User: The target is a Holliday junction resolvase, or possibly one domain of it: MRFKFDIEPVEQARPRATRFGKSIRIYDPKKVTVFKRQLGMLARQQMLDRGLEPFDGPLEVCMEFHRPVQTSISKKERARRLSGVHRPTVKPDLSNYIKALEDGLNGIIWKDDNLIVSLQAEKFYSERPYLVVEVNEP

The starting design is a nanobody, numbered sequentially along its chain: QVQLVETGGGLVQAGGSLRLSCATSGFTSEILTSGWYRQAPGKERELVASIFIYGYIYYADSVKGRFTISRDNAKNTISLEMNSLKPDDTAVYYCNIFLDDDSLKDNWGQGTQVTVSS

Co-folded model of the target and the binder:
């Protein structure tokens, strides 16, 4: 089962903490909060449109993160990045992309992240950023 | 303290147009997302259109090309221009905002009825 989201990948950033009375509140920075909300809204609509319920068994998941290509590079380097000859070796780290995507989809595409028993993930450059999530039963 | 007041609903014939407006007040935080949802009798509330703080705009497939969401930050209003209305668009329409504050919750208006007669 394949899902595509035409939004820019965003990394999980270090959560912020603030004191509120006697308690401490843990929250995401604004950019990742907006990303997770946007992703969740898009995913929920795709599940509804396709008549799907959240997956509730062991899952193999493949993730693709298509980040925007930089604007301050030569035409030659741009072509190499868009063709996949040069892959992203800069921040964000792939693990932080994975974490934000998992958090944004948790309870929407699958009932719980703990159902994921196999995970592949790749990051790429693109002119139009997007995400791909593929979910299969082992 | 957060207040959302929807206006512009009513009865309209199929093919007609309506413009919904949502006045927002009672907050100092930034709006991270704003949108319009609708709920027909016996159905779940569904997202119709949404504007995200960084400029992404979403439309449900059922309304693409017919509805236009817009936001006026100076007036703190969110609008939904609805054209080529169909009987299937009949629902209560709810304005929604999600604020950049530590509440981490959606804020809803009371809703405005849109009825499209055949």

How does it sit?

Expert: All structures and binding effects here come from computation, and none is an experimental result. The nanobody lies along a helical stretch of the target. Its E30 (CDR1) and D106 (CDR3) form salt bridges with target K30 and R37. That arginine also has binder F98 against it and hydrogen-bonds to binder T33 and N96. In CDR2, Y54 covers target K31 and V34, F52 meets Q38 and M41, and Y58 reaches L42 and Q45.

User: What happens with F to V at position 98 and D to N at 102?

Expert: A large predicted loss, with no reliable placement on the target. Binder D102 has no lasting contact, so suspicion falls on valine, which offers target R37 much less surface than a ring.

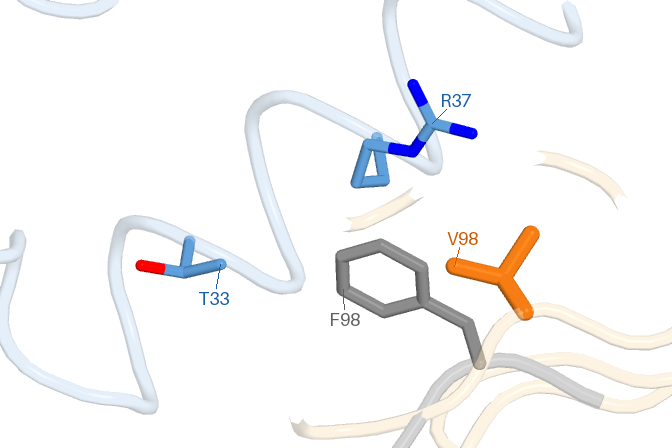
F to V at 98 near target T33 and R37, with the old side chain gray, the new one orange and target residues blue. Dashes in these pictures mark polar contacts in a single prediction; the description keeps to bonds found in a majority of the models.

User: And F to T at 52 with Y to F at 58?

Expert: This design is expected to be a stronger binder and becomes the parent. The smaller T52 touches target V34 instead of Q38 and M41, while F58 keeps L42 but loses Q45. Binder T33 trades its hydrogen bond to R37 for contact with M41. Less bulk may let the surfaces settle together, though neither replacement is isolated.

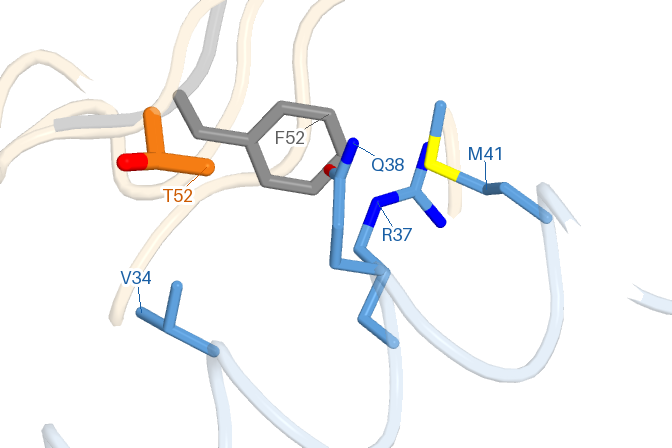
F to T at 52, with target V34, R37, Q38 and M41.

User: What about E to D at 30 and F to Q at 98?

Expert: Binding is predicted to weaken sharply, and the arrangement becomes uncertain. Aspartate may be too short to pair with target K30, and glutamine lacks the flat face that lies against R37.

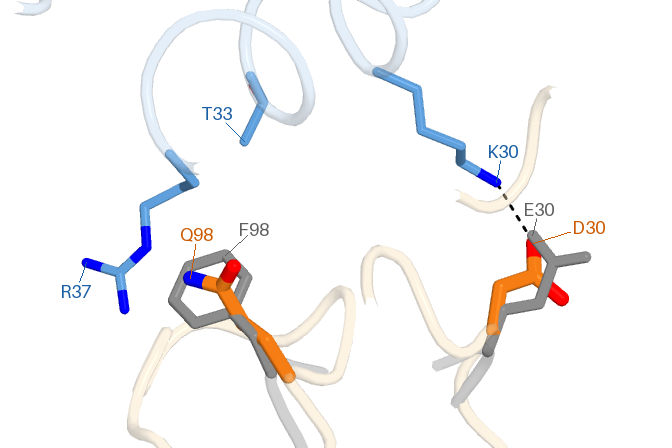
F to Q at 98 and E to D at 30, with target K30, T33 and R37.

User: T to R at 33 with D to S at 102?

Expert: It is predicted to bind far more weakly, without a dependable binding position. In the parent, binder T33 touches target M41 and D102 touches F20. A long, positive arginine might crowd the helix and repel target R37.

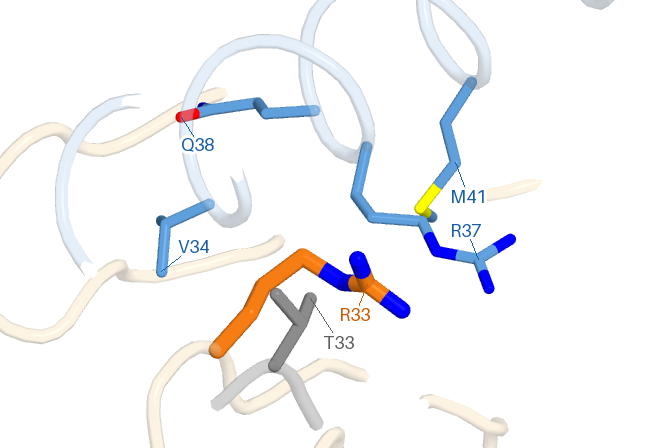
T to R at 33, with target V34, R37, Q38 and M41.

User: D to E at 100 with D to F at 106?

Expert: The predicted loss is large, and no clear complex emerges. Binder D100 only grazes target K30, whereas D106 pairs with R37. Phenylalanine cannot supply that negative charge, making it the likelier cause.

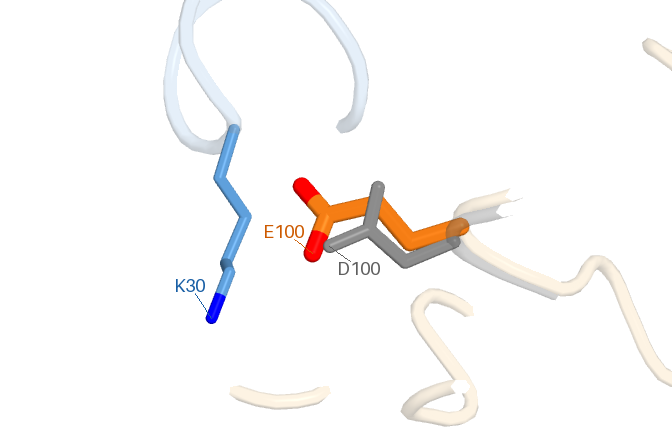
D to E at 100 near target K30, with the variant overlaid on the earlier design's pose.

User: How about F to V at 58 and F to D at 98?

Expert: A much weaker binder is expected, its placement unresolved. Both rings go, one from target L42 and one from R37. Aspartate could attract the arginine, but evidently does not rescue this pair.

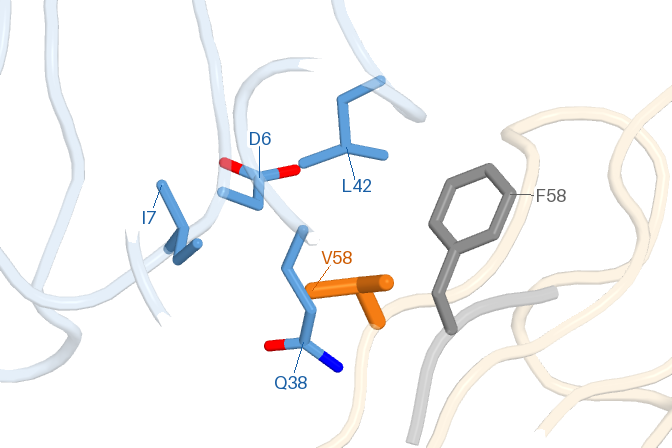
F to V at 58, with target D6, I7, Q38 and L42.

User: Y to D at 54 with D to E at 106?

Expert: Together they are predicted to weaken binding greatly, leaving no trustworthy model of the interface. Aspartate cannot cover target K31 and V34 as tyrosine does, and the longer glutamate may misalign the salt bridge to R37.

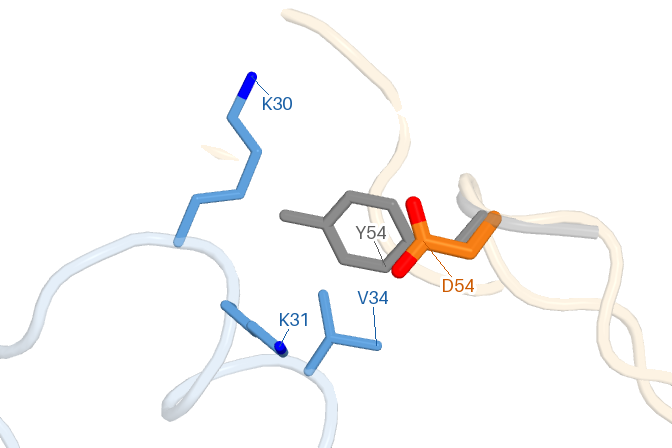
Y to D at 54, with target K30, K31 and V34.

User: E to N at 30 with Y to F at 54?

Expert: This design is predicted to bind much more weakly and has no settled orientation. Asparagine removes the charge facing target K30, while phenylalanine keeps the ring over K31 and V34 but drops the hydroxyl. Either could matter.

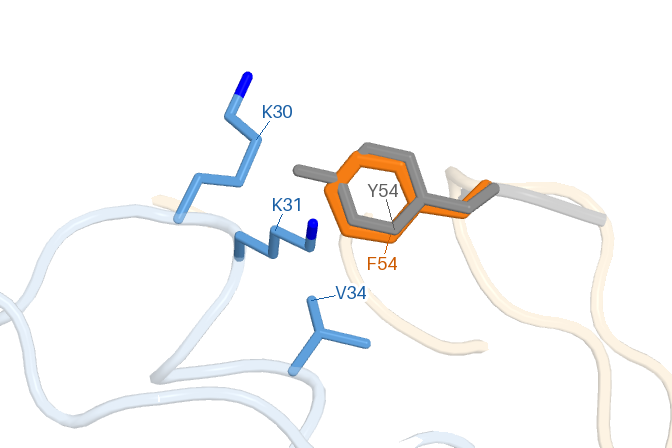
Y to F at 54, with target K30, K31 and V34.

User: T to D at 33 and S to A at 50?

Expert: A steep predicted loss follows, with the fit left in doubt. Aspartate puts a charge where threonine meets the nonpolar target M41, and alanine cannot keep binder S50's hydrogen bond to Q38.

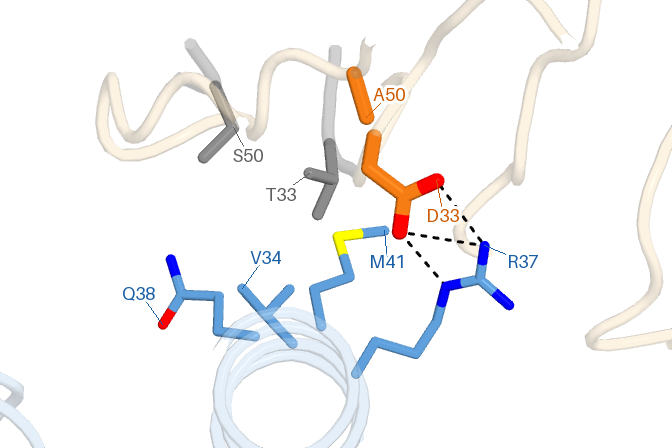
T to D at 33 and S to A at 50, with target V34, R37, Q38 and M41.

User: What does F to I at 98 do alone?

Expert: It is predicted to weaken binding severely, with no convincing placement. Isoleucine is still hydrophobic, so target R37 seems to need the ring itself, perhaps for a cation–π interaction. That fits the earlier designs with valine, glutamine and aspartate here.

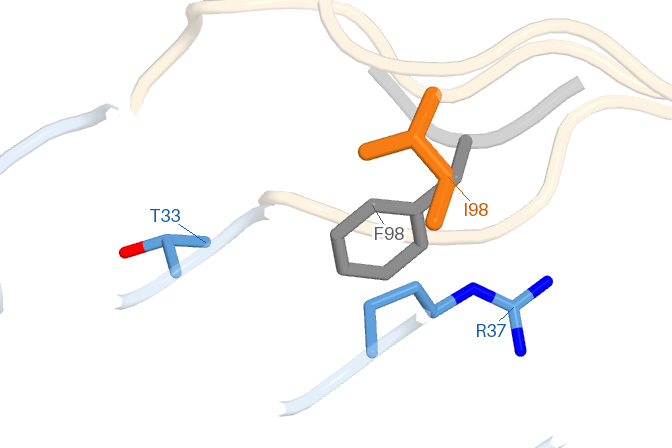
F to I at 98, with target T33 and R37.

User: Y to I at 54 with F to L at 98?

Expert: Expect a far weaker binder, again without a well-defined complex. Aliphatic side chains replace the rings against target K31, V34 and R37. Losing F98 could suffice, so this says little about position 54.

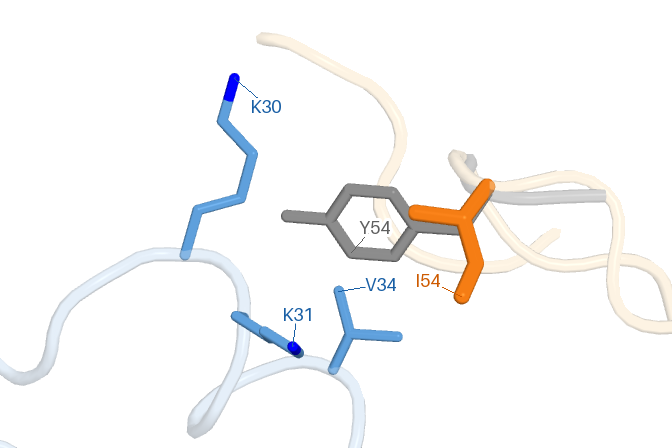
Y to I at 54 near target K30, K31 and V34, with the variant overlaid on the earlier design's pose.

User: Y to R at 56 with D to T at 102?

Expert: Predicted binding is about unchanged, so the parent stays. Binder Y56 only brushes target E8, while arginine hydrogen-bonds to the backbone of D6. Position 102 moves from target F20 to R25. Binder L32 gains target T33, but binder T33 loses M41, so the shifts may cancel.

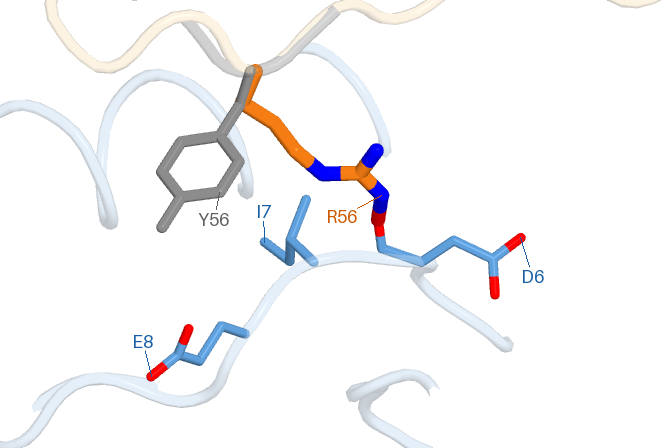
Y to R at 56, with target D6, I7 and E8.

User: F to Y at 58 with D to A at 101?

Expert: This pair is predicted to bind more tightly and becomes the parent. The restored tyrosine rests on target L42, as phenylalanine does. Binder D101 has no persistent contact, whereas alanine lightly touches target R25 and Y27, and binder L32 gains target T33. Shedding an unpaired charge may help, but the credit cannot be divided.

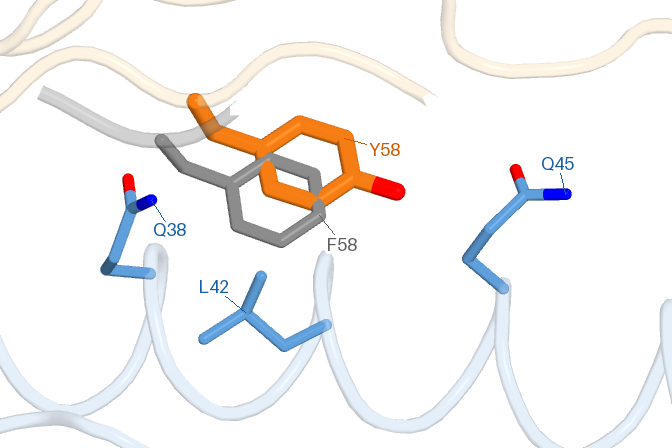
F to Y at 58, with target Q38, L42 and Q45.

User: And Y to Q at 56?

Expert: It brings a predicted gain and is carried forward. Tyrosine skims target E8 and glutamine skims V34, so the contacts do not explain the improvement.

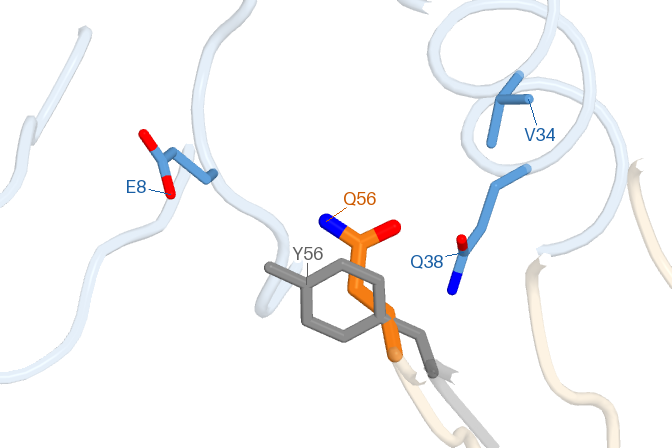
Y to Q at 56, with target E8, V34 and Q38.

User: T to F at 52 with S to W at 103?

Expert: The design is expected to be a much weaker binder, so the parent stays. Phenylalanine extends from target V34 to R37, Q38 and M41. Tryptophan, replacing a serine with no regular contact, meets F20 and R25, and binder I53 gains V34. However, binder T33 loses M41, and D100 loses the parent's salt bridge to target R16. The added bulk may displace better interactions.

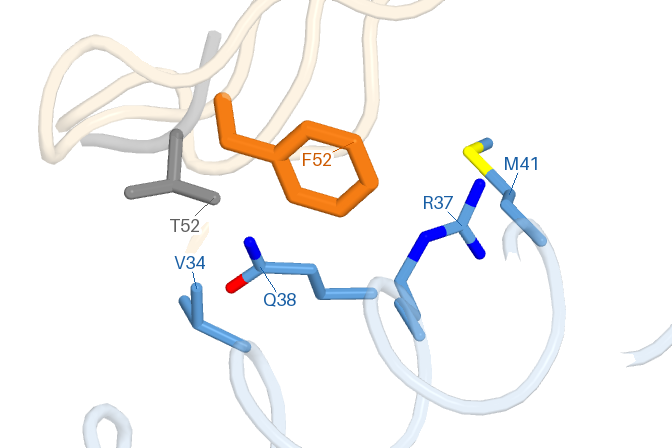
T to F at 52, with target V34, R37, Q38 and M41.

User: Which design is best overall?

Expert: It carries F to T at 52, Y to Q at 56 and D to A at 101: QVQLVETGGGLVQAGGSLRLSCATSGFTSEILTSGWYRQAPGKERELVASITIYGQIYYADSVKGRFTISRDNAKNTISLEMNSLKPDDTAVYYCNIFLDADSLKDNWGQGTQVTVSS

It is expected to be a much stronger binder than the start, with moderate confidence in its modelled interface.

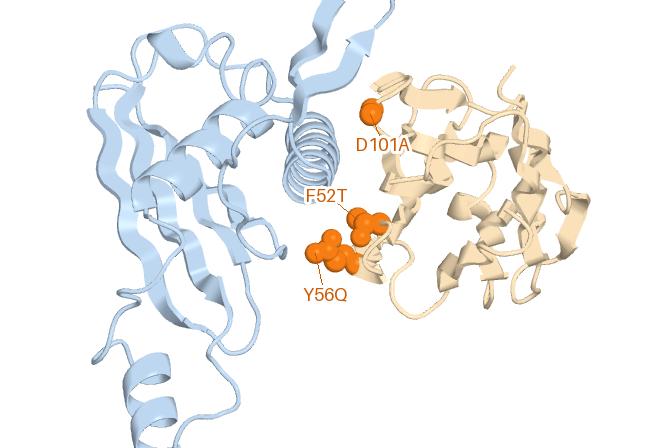
The final complex, with the target pale blue, the binder pale orange and side chains that differ from the start as orange spheres.

User: What does this target want from a binder?

Expert: The predictions favor surrounding target R37 with aromatic F98, hydrogen-bonding N96 and acidic D106, while acidic E30 and D100 pair with target K30 and R16. Along the helix, they favor tyrosine at 54 over K31 and V34, a ring at 58 on L42, and small threonines at 52 and 33 against V34 and M41. Binder L32 and L47 add nonpolar contact, and the edge suits glutamine at 56 and possibly alanine at 101.

Above all, they argue against losing the ring at 98. Charge at 33, replacements at 30, 54 or 106, and added bulk at 52 and 103 also look unfavorable, though that evidence comes only from paired replacements.